# Designing a minibinder against a DUF4186 protein

The target is a DUF4186 family protein from the Terrabacteria group.

Target sequence: MERIRQHAEDFISKREAPAYIANDGKQTPMRGHPVFIAQHATATCCRECIRKWHKMQPGKELSQVQQEYLVDVIMTWIQKEMERH

Starting binder sequence: SELEEAVAEAAGLSVEEYRELVRRGRVRSPLSLLAIRGLRSLSAEQLARIVRALARESPEDARDFVAAVAREARYLAEGRRRLREEVREVERQ

Backbone model:
Amino acid sequence: MERIRQHAEDFISKREAPAYIANDGKQTPMRGHPVFIAQHATATCCRECIRKWHKMQPGKELSQVQQEYLVDVIMTWIQKEMERH
Amino acid sequence: SELEEAVAEAAGLSVEEYRELVRRGRVRSPLSLLAIRGLRSLSAEQLARIVRALARESPEDARDFVAAVAREARYLAEGRRRLREEVREVERQ
């Protein structure tokens, strides 16, 4: 789980945090990493979803606090799903 | 509010438990709580209650919620099937 959290931090900081994203809505693959699955499940896969569901304004780089929140959401979802039978 | 009540009930929480999560910074809105919990365990009654409550506050938000539920249902089913394997693959490295 520690490596997965590190990947979530990298993906959020590089693919979601920038103030402007030319192809918003297409930056998160559908599969190939647990974090991508979680991002689609938790509406953290693009800035428009992040705005609508997590109430974070677009047009501005995400703060460190905002990035940590999104990573926590992702990791919480993954942990709960791994506990299911 | 009706939205808070509908979302908290769907998540298995009291309204007070939801508000404590907000105070601790664990959720930012009722919609955040639904996103964090995922949509797979909502009954038709729970969905209808949430949609009605959203529509009273914002018809646009209610429409967006219904569209999101429809769009995410297939991703969640497929993703949940593969999640354990993808976690194992990352941890193997």

Every structure and every change in binding described here is predicted by computation, and none has been confirmed by measurement.

## Binder helix 6 and the contacts with target W53

V87, in binder helix 6, rests against target I4, P34 and M82. Would you call V87L a gain or a loss for binding? A predicted loss, so the starting design remains the baseline. The variant cannot be placed reliably on the target, which leaves no new contacts to inspect. Leucine is also hydrophobic, so its extra length or different branching may be the trouble.

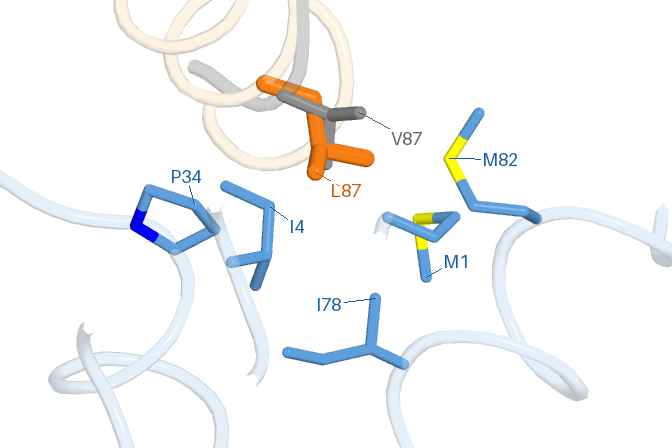
V87L near target I4, P34 and M82, with the old side chain gray, the new one orange and target residues blue. The close-ups each come from a single predicted structure, whose polar contacts are dashed; some don't hold up in repeat predictions, and the text doesn't count them.

Binder L31, in helix 3, leans on target W53. What should we expect from L31Y? Probably unchanged binding, and leucine stays. Tyrosine meets the same tryptophan, and its hydroxyl finds no partner, which may be why it adds nothing.

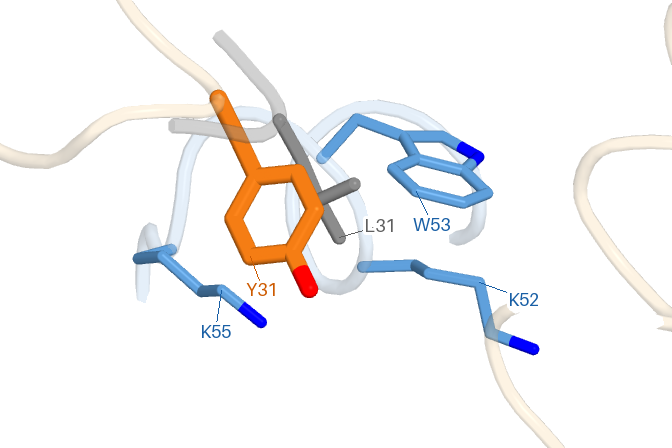
L31Y beside target K52, W53 and K55.

Back in binder helix 6, L83 nestles among target P34, I37, W77 and E81. How would L83A change the interaction? It is predicted to weaken it greatly, and no dependable bound arrangement emerges. Alanine's lone methyl group presumably leaves a gap where leucine covers a largely nonpolar surface.

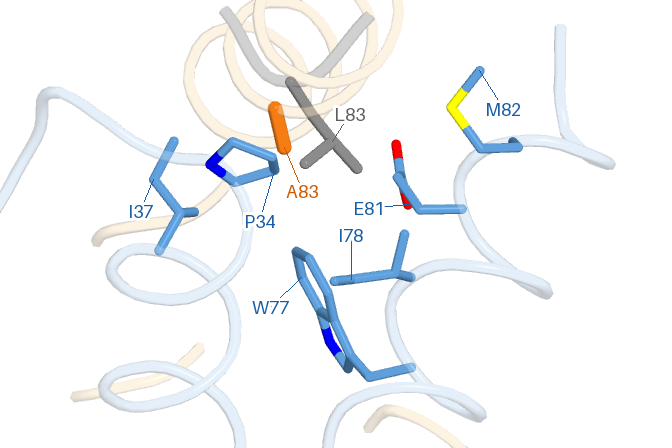
L83A among target P34, I37, W77 and E81.

A68, in binder helix 5, also touches target W53. Would A68Q give us a better binder? No, an equivalent one by prediction, so we keep alanine. Glutamine still lies against the ring but forms no hydrogen bond to the target, suggesting spare room with little reward for filling it.

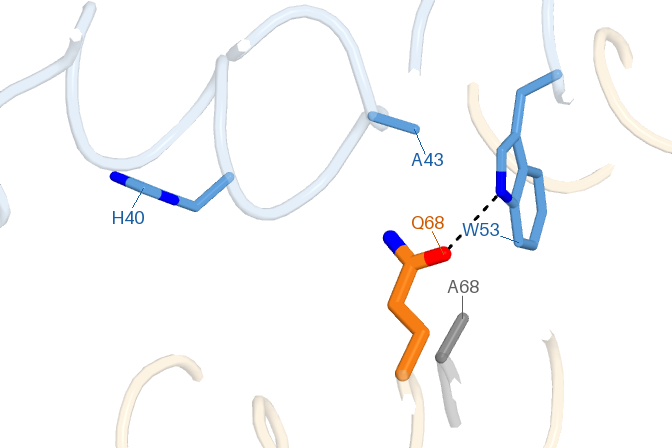
A68Q with target H40, A43 and W53.

## Along binder helices 3 and 6

Binder I36, in helix 3, contacts target V73. What affinity change do you expect from I36R? A large computed increase, and this variant becomes the baseline. Arginine keeps the contact with target V73, reaches T76 and hydrogen-bonds to Y69, while binder S32 settles against target H54. Its long carbon stem probably does isoleucine's job, leaving the charged tip free to add a polar bond.

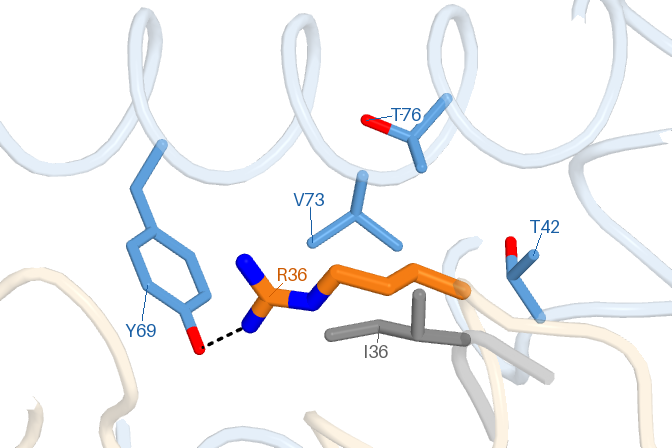
I36R alongside target Y69, V73 and T76.

Return to binder V87, seated against target I4, P34 and M82. Is V87W a gain or a loss, in your view? A large loss in the prediction, with no trustworthy placement on the target. Both larger residues fare worse than valine, and the bulkier fares worst, which points to a site with little free space.

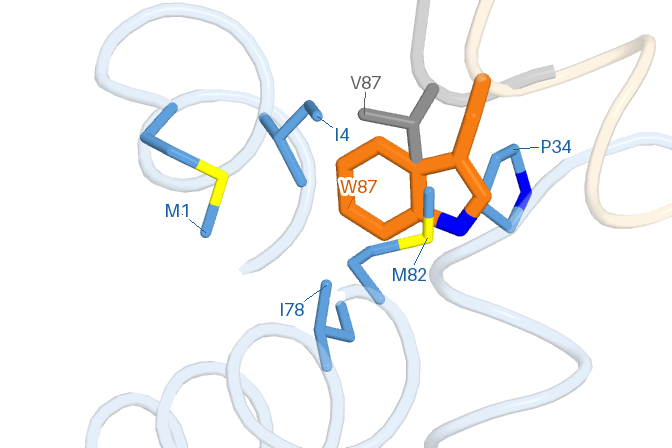
V87W near target I4, P34 and M82.

Next door, binder E86 touches only target P34 in the current baseline. What is the expected outcome of E86M? Probably improved binding, and the substitution is carried forward. Methionine spreads across target G32, H33, P34 and I37, although binder V90 lets go of target R3. A flexible, uncharged chain likely suits this patch better than a carboxylate, which is costly to pull out of water.

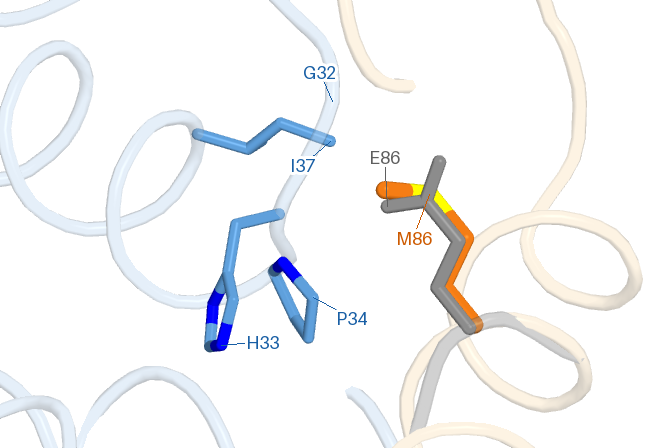
E86M with target G32, H33, P34 and I37.

Binder S32, in helix 3, hydrogen-bonds to target H54 and Y69, and its backbone bonds to that of target W53. What would S32T do to the interaction? It would weaken it sharply, the calculation says, and no reliable complex is found. Threonine retains a hydroxyl, so its added methyl group may crowd a spot where the two backbones come very close.

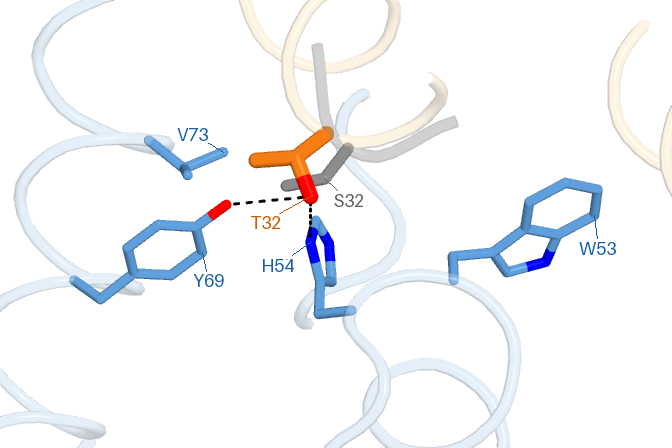
S32T among target W53, H54, Y69 and V73.

Binder L31 still has target W53 as its only partner. Would ordering L31F get us a better binder? No, the predicted binding is about equal, and leucine stays again. Phenylalanine touches target T42, A43, W53 and H54, but binder A35 loses target W53 and binder R80 loses its hold on target R84 and H85. The gains and losses may simply cancel.

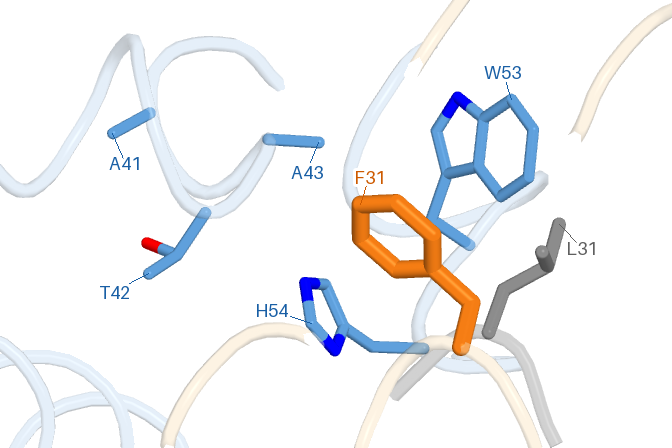
L31F beside target T42, A43, W53 and H54.

## Around target Y69 and W77

V27, in the binder loop before helix 3, only grazes target Y69. What affinity change should V27G bring? A large predicted decrease. Glycine makes no lasting target contact, and its neighbour R28 loses its hydrogen bonds to the backbone of target H54 and K55. Valine probably restrains the loop in a useful shape, which flexible glycine cannot do.

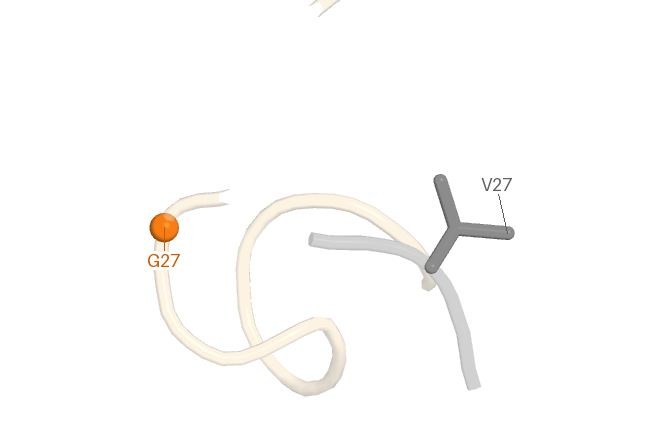
V27G, with the old binder laid onto the new pose and no target residue close enough to draw.

Binder R36 hydrogen-bonds to target Y69 and lies along Y69, V73 and T76. Is the reversal, R36I, a gain or a loss now that M86 is present? A large modelled loss, so arginine stays. Isoleucine reaches only target V73, and binder R28 also loses its bond to target Y69. Arginine's reach and polar tip seem to matter in both backgrounds.

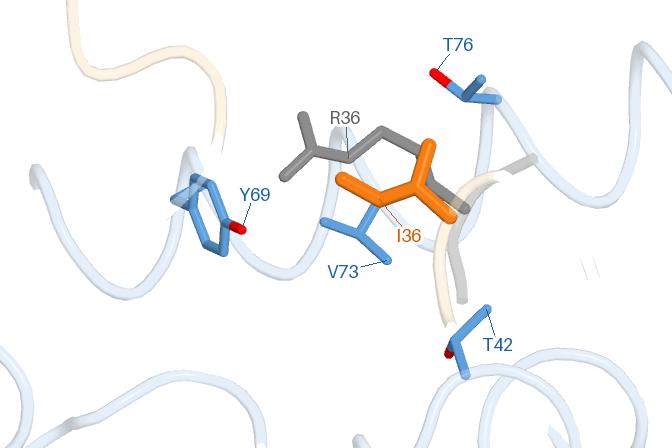
R36I alongside target Y69, V73 and T76.

From its loop, binder R28 bonds to the backbone of target H54 and K55 and rests on H54, M56 and Y69, while its own backbone bonds to that tyrosine. What outcome do you expect from R28Y? Binding is predicted to be much diminished. Tyrosine preserves the packing but none of these hydrogen bonds, and binder R36 loses its bond to target Y69. Covering the surface is apparently not enough here.

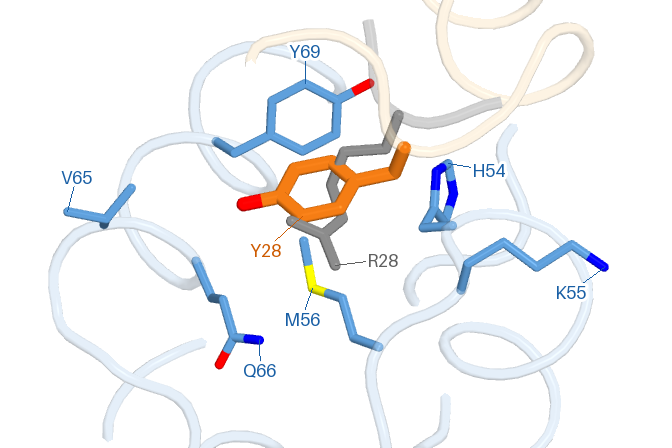
R28Y with target H54, K55, M56 and Y69.

E72, in binder helix 5, accepts a hydrogen bond from target W77. How would E72Q alter the interaction? It would weaken it greatly, as computed. Glutamine instead touches target A41 and bonds to its backbone. A charged carboxylate is generally a stronger acceptor for tryptophan's ring NH than a neutral amide, and the replacement bond seems a poor trade.

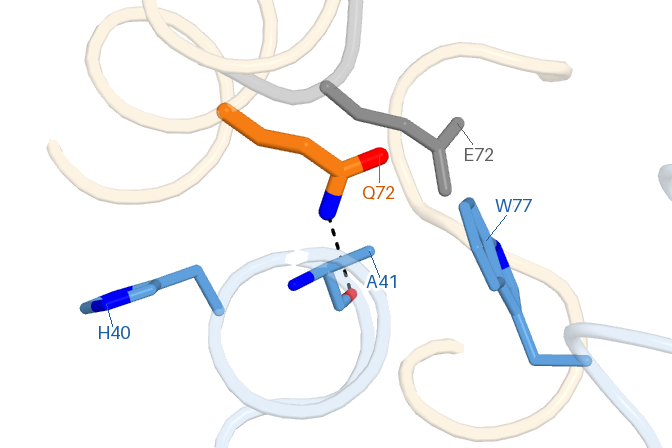
E72Q near target H40, A41 and W77.

G38, in the binder loop after helix 3, merely brushes target W77. Would G38L make a better binder? No, a far worse one by prediction, with no convincing bound arrangement. So faint a contact does not explain this; perhaps the turn needs glycine's unusual backbone angles, or there is no space for a side chain.

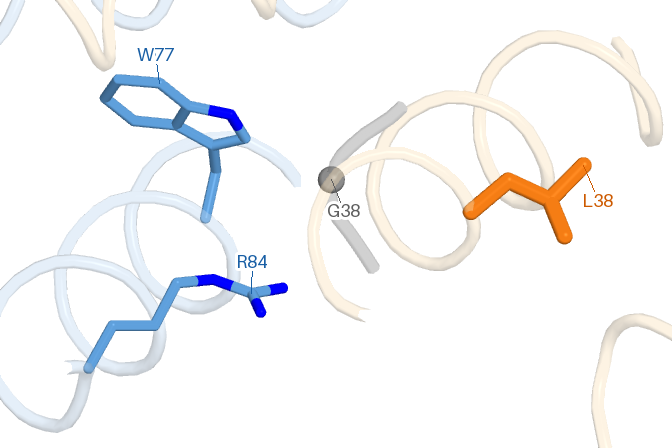
G38L laid onto the earlier design's pose, with target W77 and R84.

## The target's C-terminal end and its K52 to M56 stretch

Binder R84, in helix 6, touches target M82 and bonds to the backbone of M82 and of the target's own R84. What is the expected affinity change for R84Q? A predicted increase, and the variant becomes the baseline. Glutamine still touches target M82 and now bonds to the backbone of target E81 and R84. The contacts differ little, so the benefit may come from removing a positive charge near the target's arginine.

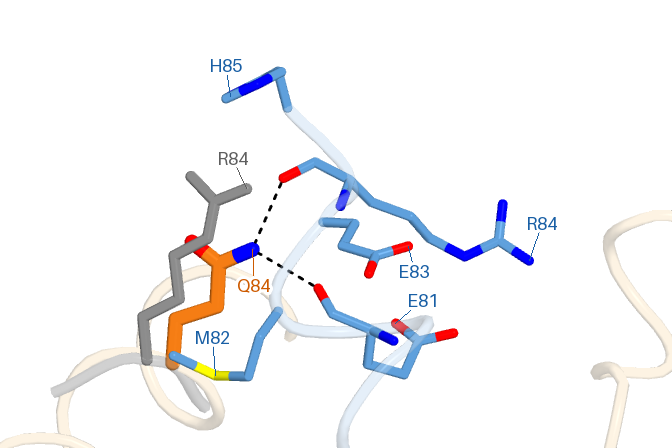
Binder R84Q beside target E81, M82 and R84.

D64, in binder helix 5, forms a salt bridge with target K52. Would you judge D64E a gain or a loss? Seemingly neither: the prediction is a wash, and aspartate stays. Glutamate keeps the bridge and adds a hydrogen bond to target W53, but binder E60 loses its own bridge to that lysine, possibly offsetting the gain.

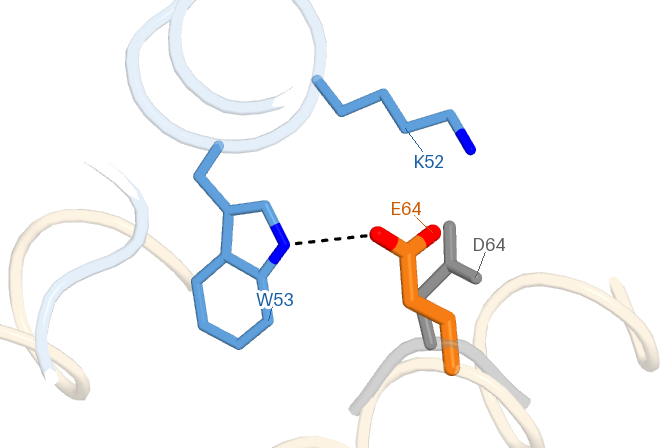
D64E with target K52 and W53.

Binder loop residue R26 makes only glancing contact with target Y69. What should we expect of R26Q? Probably unchanged binding, so the baseline stands. Glutamine is just as marginal a partner, suggesting that the charge here contributes little.

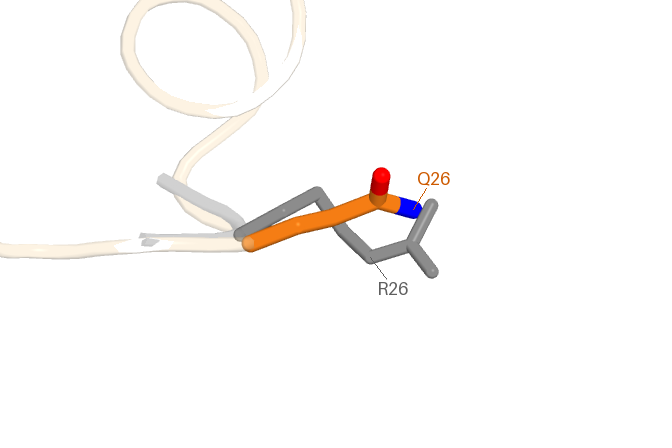
R26Q, with no target residue close enough to draw.

Consider binder A68 again, resting on target W53. How would A68S change the interaction? It likely wouldn't, according to the prediction, and alanine remains. Serine keeps the contact, and binder F65 also meets that tryptophan. With alanine, glutamine and serine faring alike, the position looks tolerant.

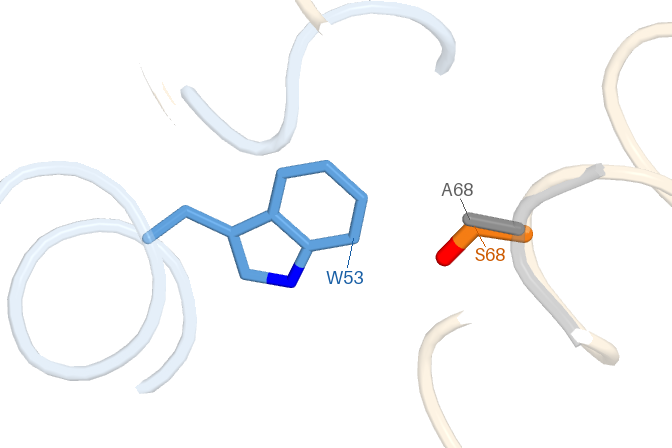
A68S beside target W53.

Binder R28 still ties its loop to the backbone of target H54 and K55, and to target Y69. Would ordering R28P give us a better binder than we have now? No, it is predicted to be far worse. Proline touches all three residues but bonds to none, while binder S32 loses its backbone bond to target W53 and binder R36 its bond to target Y69. Like tyrosine, proline lacks arginine's far-reaching cluster of hydrogen-bond donors, and its rigid ring may also distort the loop.

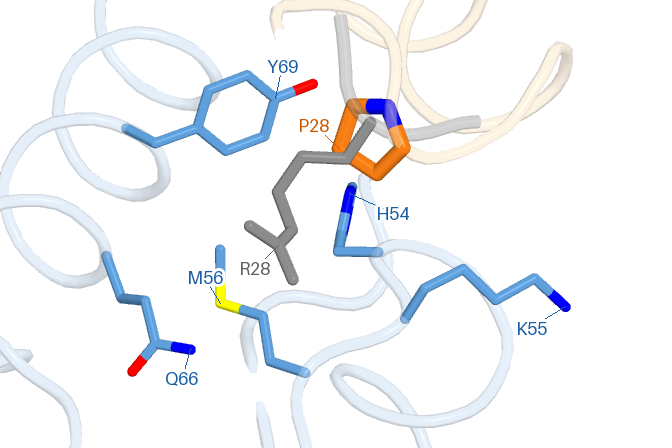
R28P with target H54, K55, M56 and Y69.

## The whole interface

The best design carries I36R+E86M+R84Q and is predicted to bind far better than the start, with a confidently modelled interface.

Final binder sequence: SELEEAVAEAAGLSVEEYRELVRRGRVRSPLSLLARRGLRSLSAEQLARIVRALARESPEDARDFVAAVAREARYLAEGRRRLQEMVREVERQ

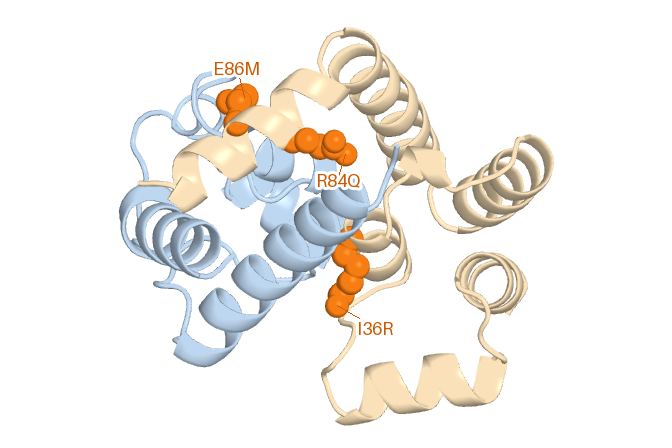
The final complex, with the target pale blue, the binder pale orange and the side chains from I36R+E86M+R84Q as orange spheres.

So what does this target want from a binder? Around target W53, H54, K55 and Y69, the predictions favor a hydrogen-bond network built from binder R28, S32 and R36, with V27 and G38 preserved in the flanking loops. They also favor glutamate at binder position 72, facing target W77.

Around target P34, they favor nonpolar side chains of the appropriate size: leucine at binder position 83, methionine at 86 and valine at 87. Nearby, at 84, a neutral glutamine that bonds to the target's backbone is preferred to arginine. Binder positions 26, 31, 64 and 68 accept the substitutions tried without evident benefit.

The predictions argue against shrinking binder L83, enlarging S32, G38 or V87, loosening the loop with glycine at 27, and giving up the hydrogen bonds of R28, R36 or E72, even for a residue that still touches the target.